# Mutations in a minibinder against a GntR family transcriptional regulator

The target was a bacterial transcriptional regulator of the GntR family, possibly a single domain of it. Its site consisted mainly of β-strands with exposed backbone and aromatic side chains, flanked by loops. In the 85-residue starting minibinder, strands 1 and 2 each paired with a target strand.

Target sequence: MNSFSEIAHKSGKEAGSQIMKFEVQDASPPIATELNLVTGEQVYYIKRLRFIEDNAAQLEETWMSVARFPDLTVAHMQKSKFSYIENECGIKIIGTFETFSPTFPTPEIASILRISPRDPILKIQTQAVDSNSIPLDYSLLYSNIFEFRVKYFFPR

Starting binder: MSLVLTIRFEKLPEPVEDYLDTVKVFQAPGEVRVTVIDDADGREVASITIKDGKVTATTDEDGEIRLASGLGNKRITMDLRPEDD

Modelled complex:
Amino acid sequence: MNSFSEIAHKSGKEAGSQIMKFEVQDASPPIATELNLVTGEQVYYIKRLRFIEDNAAQLEETWMSVARFPDLTVAHMQKSKFSYIENECGIKIIGTFETFSPTFPTPEIASILRISPRDPILKIQTQAVDSNSIPLDYSLLYSNIFEFRVKYFFPR
Amino acid sequence: MSLVLTIRFEKLPEPVEDYLDTVKVFQAPGEVRVTVIDDADGREVASITIKDGKVTATTDEDGEIRLASGLGNKRITMDLRPEDD
């Protein structure tokens, strides 16, 4: 999946992001399930807003295990979550799963994205997995972008 | 050398129920799987798998999938094209 920055760059537009929240919380039952954790285990919760020029384009929520990633910081999330996992933690990401579903935003999401609650968005659920197929993260994305690109590299 | 699969959801003036299909993607080195699911009954309506240098594409409602051009149902289009490195 192409990064948000690549999509904006190919359009000749400037991309940006803002971390709105970075905190530790107890995993709710759904989040614990998605991360293969026990309900109540501590997770980081990161909320990030992505822009193309001055227009909010995507709201992202990410959960990650505190026990597995005890030194995660805001700076790591601002640079690259996957780079932190692979290069600093030494964990190989074997693959990613993504689910794209059209939906309507909640009033809060609509306000953040500056759209009407009647405007459709894409809800995107994502997970990266390690070599044992254990989830490394879980993210919910709420996107006003309706085109996505996936690359396949030929072997060799 | 790479292949790029572009997935587009049609943003129509009609109600959201016209976007009842869900797209699931698995992506790893050397493997891409994309499946389009009808949310009403969970039925797979289209798929593209790229693995071991082979492309397999199917659909169950339109009868044909064209690998050099766009694929999909009325609300989702999938285009598979080469991208030079």

Every structure and effect on binding described here was computed, and none was measured. Each variant was made from the current lead, the best design up to that point.

## V32M

Binder Val32, in strand 3, lay against target Val150 and Tyr152. Methionine was predicted to be tolerated, and the starting design remained the lead. In a shifted pose, Met32 kept target Tyr152 and traded Val150 for Phe154, apparently an even exchange of hydrophobic contacts.

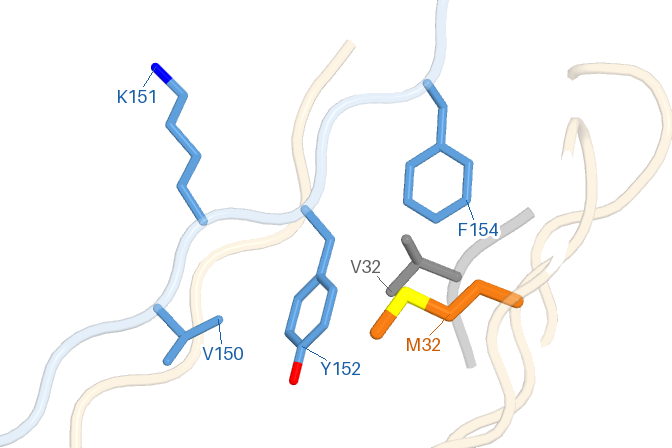
V32M with target Val150, Lys151, Tyr152 and Phe154, showing the old side chain in gray, the new in orange and target residues in blue. Each close-up shows one of several predicted models, with close polar atoms joined by dashes; the text goes by what most predictions agree on, which may be fewer bonds.

## T6S

Binder Thr6, in strand 1, touched target Glu147. Serine was predicted to strengthen binding, and this variant became the current lead. Ser6 only grazed target Phe148 and Arg149, but the pose shifted: binder Met1 formed a backbone hydrogen bond with target Phe154, and binder Leu5 reached target Phe100. Removing a methyl group may have let the strand settle differently.

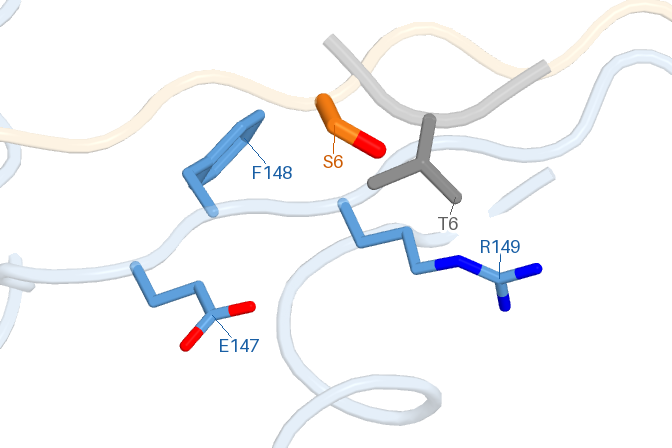
T6S with target Glu147, Phe148 and Arg149.

## Q27R and M78F

Binder Gln27, in strand 2, paired with the backbone of target Thr96 and touched Tyr152, while binder Met78, in strand 7, met target Pro102. The double mutation ranked worse and was dropped. Arg27 kept the pairing and formed a salt bridge with target Glu98, but left Tyr152 for Val150 as the pose shifted. Phe78 made no lasting contact. Either mutation could have been responsible.

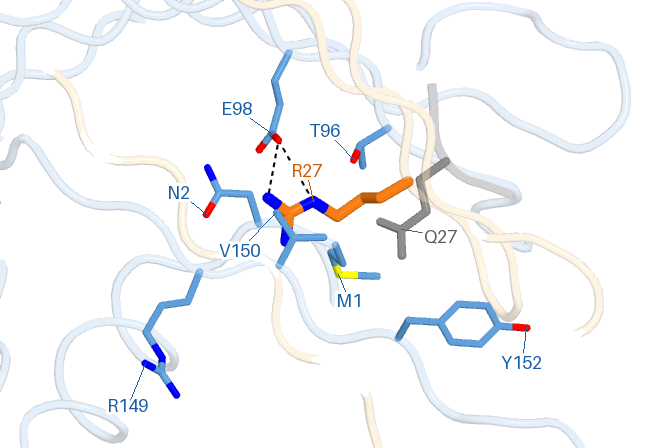
Q27R with target residues including Thr96, Glu98, Val150 and Tyr152.

## I7L

Binder Ile7, in strand 1, sat among target Phe100, Leu122 and Phe148 and hydrogen-bonded to the Phe148 backbone. By the model, the leucine variant was less likely to bind. Leu7 lost that bond and only brushed target Leu122 and Phe146, suggesting that isoleucine's β-branched shape, which suits strands, mattered beyond its hydrophobicity.

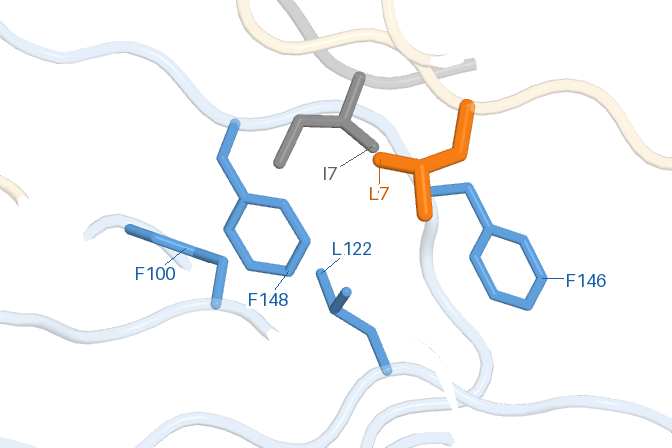
I7L with target Phe100, Leu122, Phe146 and Phe148.

## V25I and I76A

Binder Val25, in strand 2, paired with target Glu98 and contacted Phe100 and Tyr152; binder Ile76, in strand 7, touched target Pro102. Together the mutations were predicted to be severely damaging. Ile25 kept its other partners but lost target Tyr152, as did binder Gln27, while Ala76 still reached target Pro102. Crowding at position 25 or a cavity at 76 was plausible, but the two were not separated.

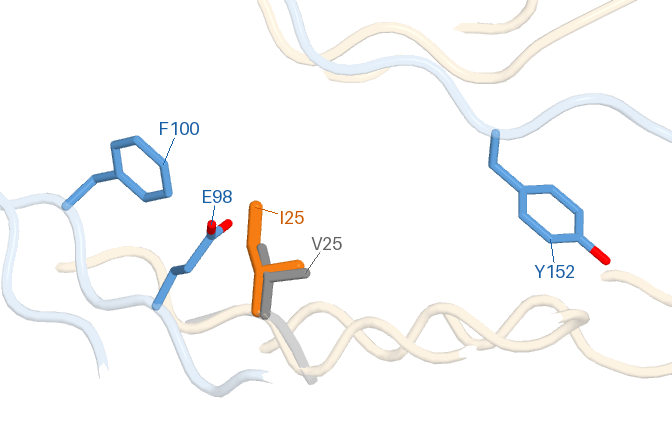
V25I with target Glu98, Phe100 and Tyr152.

## L71Q

Binder Leu71, in strand 6, covered target Pro102, Thr103, Phe104 and Pro120. Glutamine was predicted to weaken binding and was not kept. The pose shifted and Gln71 held none of these contacts, probably because a polar amide suited this largely nonpolar patch poorly.

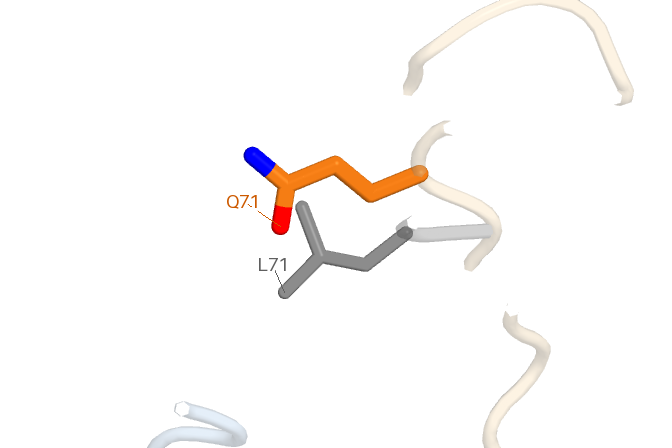
L71Q, with the old binder laid onto the new pose.

## I50M and K74Y

Binder Ile50, in strand 4, touched target Phe154, and binder Lys74, in strand 7, touched target Pro120. The pair was predicted to be advantageous and was carried forward. Both contacts persisted, Tyr74 added a hydrogen bond to target Asp119, and binder Leu5 and Phe9 gained target Val150 and Pro102, respectively. Tyrosine's combination of ring and hydroxyl may have suited this loop, although neither mutation was tested alone.

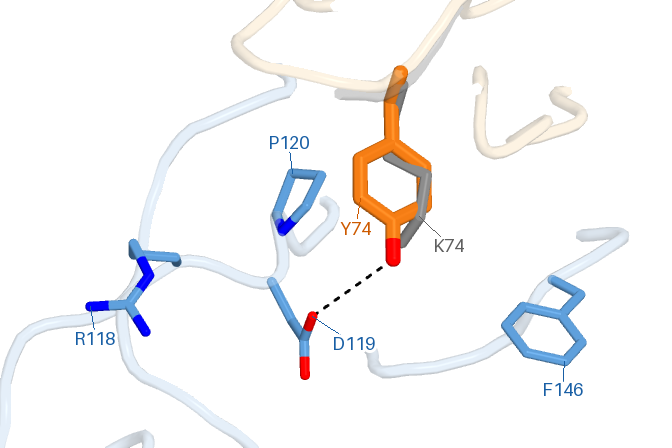
K74Y with target Arg118, Asp119, Pro120 and Phe146.

## M78F

Binder Met78 still rested on target Pro102. Phenylalanine, now introduced alone, ranked worse than the current lead. Phe78 again found no stable partner on the target, and binder Leu5 and Ile7 lost target Phe100. The rigid ring probably could not fit where flexible methionine had.

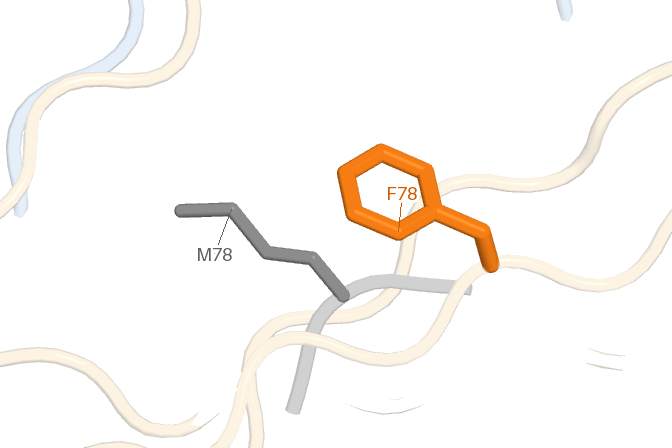
M78F, with the old binder laid onto the new pose.

## Q27F and Y74F

Binder Gln27 engaged target Thr96 and Tyr152, and binder Tyr74 engaged target Asp119 and Pro120. Placing phenylalanine at both positions was predicted to weaken binding. In a shifted pose, Phe27 kept its backbone bond but left target Tyr152 for target Ser3, Phe4 and Ile7. Phe74 spread over target Pro102, Pro120, Ile121, Leu122 and Phe146 but lost the bond to Asp119. The added nonpolar contact apparently did not offset these losses, though the cost could not be assigned to either mutation.

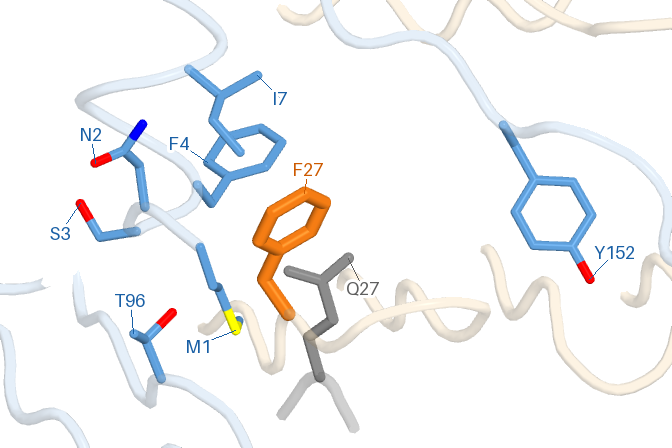
Q27F with target residues including Ser3, Phe4, Ile7, Thr96 and Tyr152.

## K24F

Binder Lys24, in strand 2, made only glancing contact with target Glu98 and Thr99. The phenylalanine variant was far less likely to bind, by the model. The binder adopted a different pose, with Phe24 against target Phe100 and Val150. The ring may have competed for a surface that other binder residues had occupied.

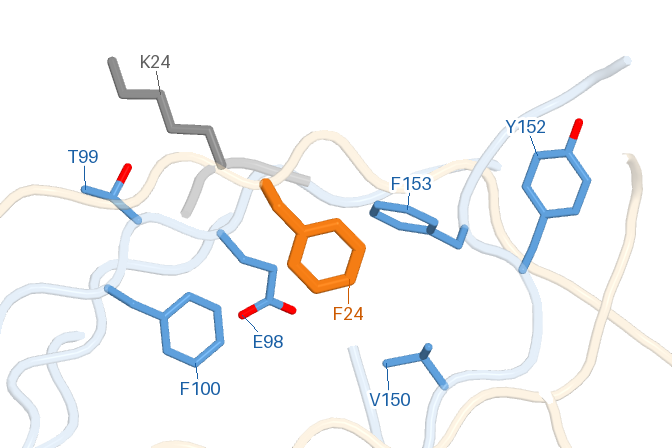
K24F with target residues including Glu98, Thr99, Phe100 and Val150.

## V25D and P29L

Binder Val25 paired with target Glu98 and lay against Phe100 and Tyr152, whereas binder Pro29, in a loop, scarcely reached target Ile94. This variant ranked far worse and could not be placed reliably on the target. A charge facing aromatic rings was a likely cause, although the loss of proline may have contributed.

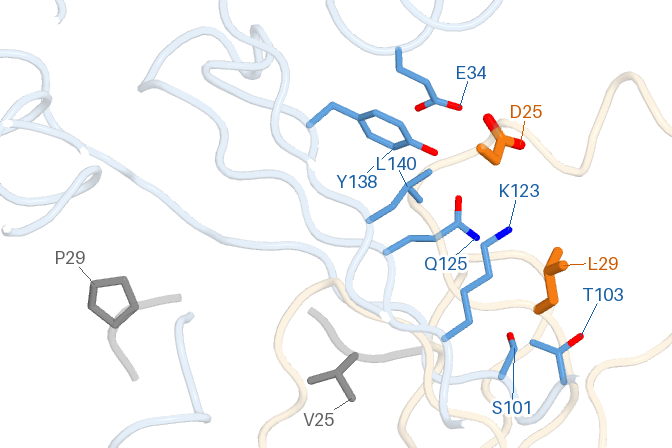
The V25D and P29L variant laid onto the earlier pose, with target residues including Ser101, Thr103, Lys123 and Gln125.

## K24R

Binder Lys24, at the margin of target Glu98 and Thr99, was changed to arginine, preserving its charge. The mutation was predicted to weaken binding greatly. Arg24 remained just as marginal, while binder Leu5 and Ile7 lost target Phe100. Similar changes had accompanied the smaller penalty of M78F, so the contacts did not explain the size of this one.

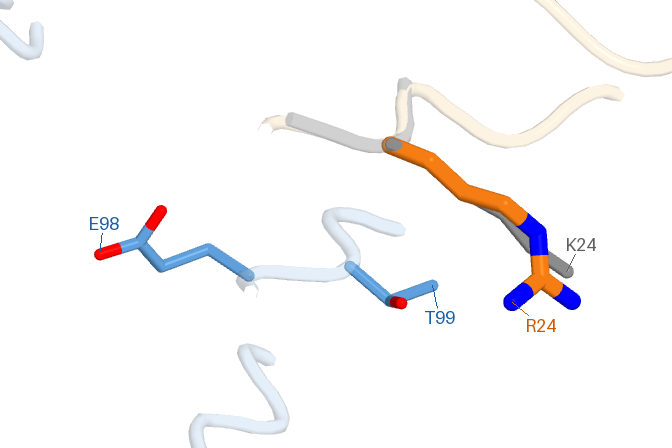
K24R with target Glu98 and Thr99.

## D39N

Binder Asp39 lay in a loop without persistent target contact. Asparagine ranked about the same, leaving the current lead unchanged. Asn39 also stayed clear of the target, so the charge here seemed to matter little.

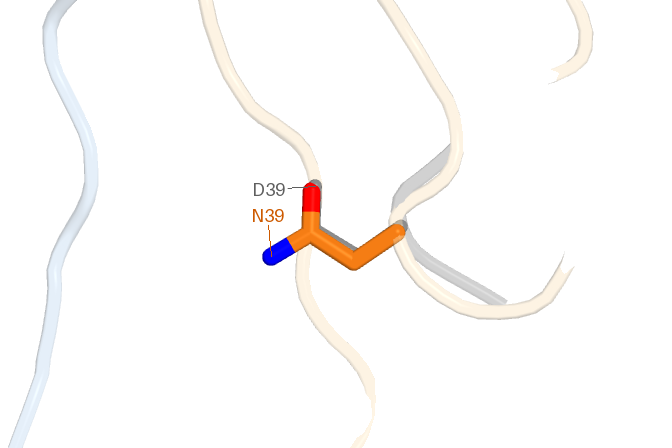
Close-up of D39N in the binder.

## V25N and L71S

Binder Val25 contacted target Glu98, Phe100 and Tyr152, and binder Leu71 contacted target Thr103, Phe104 and Pro120. The two mutations were predicted to be highly damaging. No reliable pose emerged. Polar side chains probably undermined both hydrophobic patches, though their separate effects were unresolved.

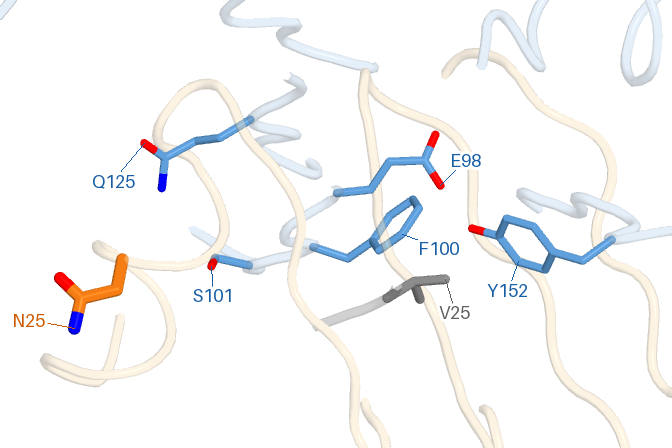
V25N laid onto the earlier pose, with target residues including Glu98, Phe100 and Tyr152.

## F9I

Binder Phe9, in strand 1, paired with the backbone of target Phe146 and nestled among Pro102, Pro120, Ile121 and Leu122. By the model, isoleucine made binding less likely. Ile9 kept the pairing and touched target Pro120 and Phe146, but seemed too small to span the rest of the patch.

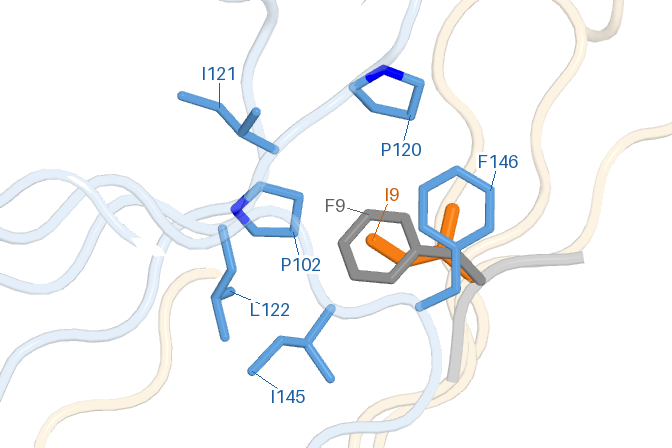
F9I with target Pro102, Pro120, Ile121, Leu122, Ile145 and Phe146.

## M50Y

Binder Met50 lay against target Phe154. Tyrosine was predicted to be tolerated, and the current lead kept methionine. Tyr50 touched the same residue, as isoleucine had earlier, suggesting room for several bulky side chains.

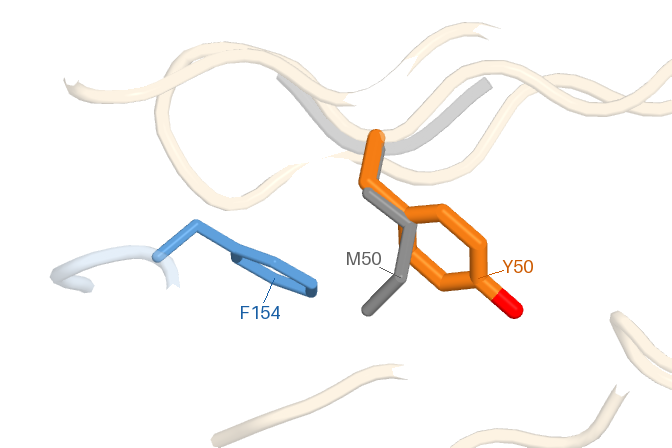
M50Y with target Phe154.

## V23E

Binder Val23, in strand 2, met target Phe100 through both backbone hydrogen bonding and side-chain contact. Glutamate ranked far worse. The binder took up another pose, with Glu23 against target Ile7, probably because burying a carboxylate beside the aromatic ring was unfavorable.

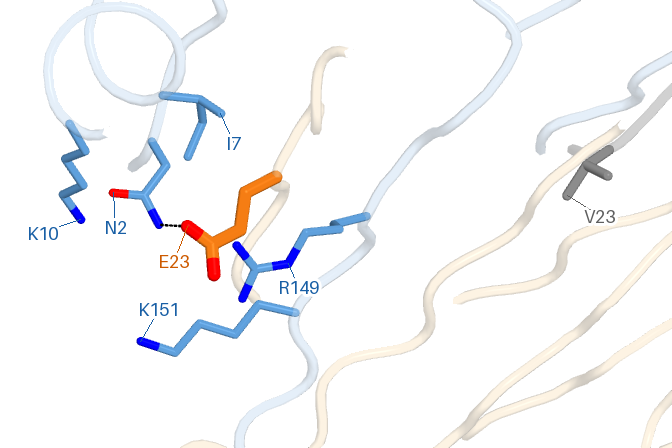
V23E, with the old binder laid onto the new pose, and target Asn2, Ile7, Lys10, Arg149 and Lys151.

## D21L

Binder Asp21, in strand 2, only skimmed target Phe100 and Pro102. Leucine was predicted to strengthen binding and was retained. Leu21 made similarly faint contact with target Phe100, Ser101 and Pro102. Removing a charge near a nonpolar patch, or favoring strand structure, may have helped, but the contacts gave no clear explanation.

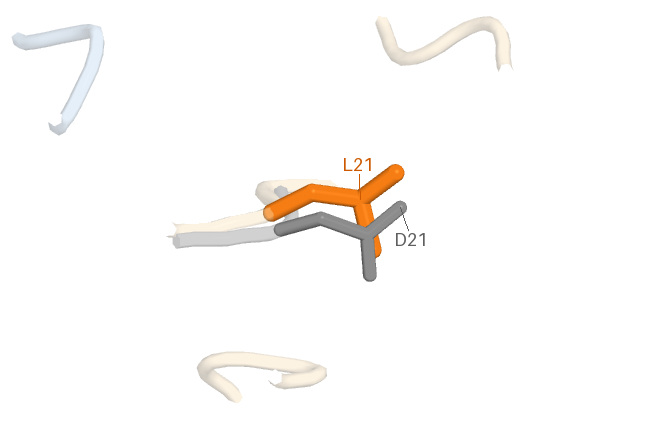
Close-up of D21L in the binder.

## The design with T6S, D21L, I50M and K74Y

The best design overall carried these four mutations. It ranked far better than the starting binder, and its interface was predicted with confidence.

Final binder: MSLVLSIRFEKLPEPVEDYLLTVKVFQAPGEVRVTVIDDADGREVASITMKDGKVTATTDEDGEIRLASGLGNYRITMDLRPEDD

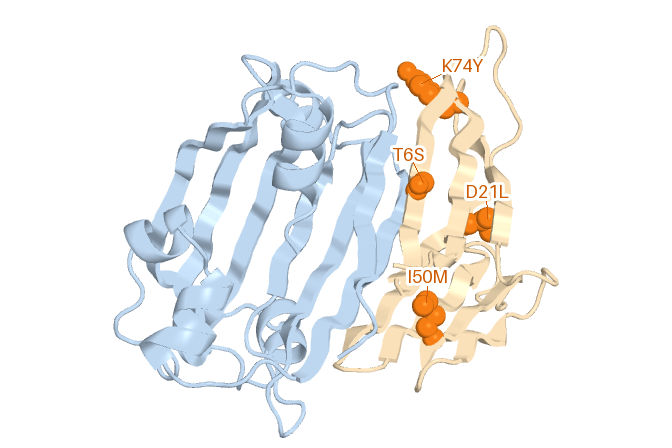
The final complex, with the target in pale blue, the binder in pale orange and side chains that differ from the start as orange spheres.

## What the target wants from a binder

The predictions favored backbone pairing along two strands: binder residues 1, 3, 5, 7 and 9 with the target stretch from Phe154 to Phe146, and binder residues 23, 25 and 27 with target Phe100, Glu98 and Thr96. On this framework they favored β-branched hydrophobic side chains (binder Ile7, Val23 and Val25) around target Phe100, and an aromatic ring at binder position 9 reaching target Pro102 and Leu122. Serine was preferred to threonine at binder position 6, and leucine to aspartate at 21.

Around the target's Pro102 and Pro120, the predictions favored nonpolar Leu71 and flexible Met78 on the binder. Binder Tyr74, hydrogen-bonded to target Asp119, was favored jointly with Met50, a position that also accepted tyrosine.

The changes to avoid, by the model, were charged or polar residues at binder positions 23 and 71, and probably at 25, which was only mutated in pairs. Leucine at 7, isoleucine at 9 and phenylalanine at 78 were also disfavored, as were both replacements of binder Lys24 despite its faint contact. Neither a conservative mutation nor an added contact guaranteed that predicted binding would hold.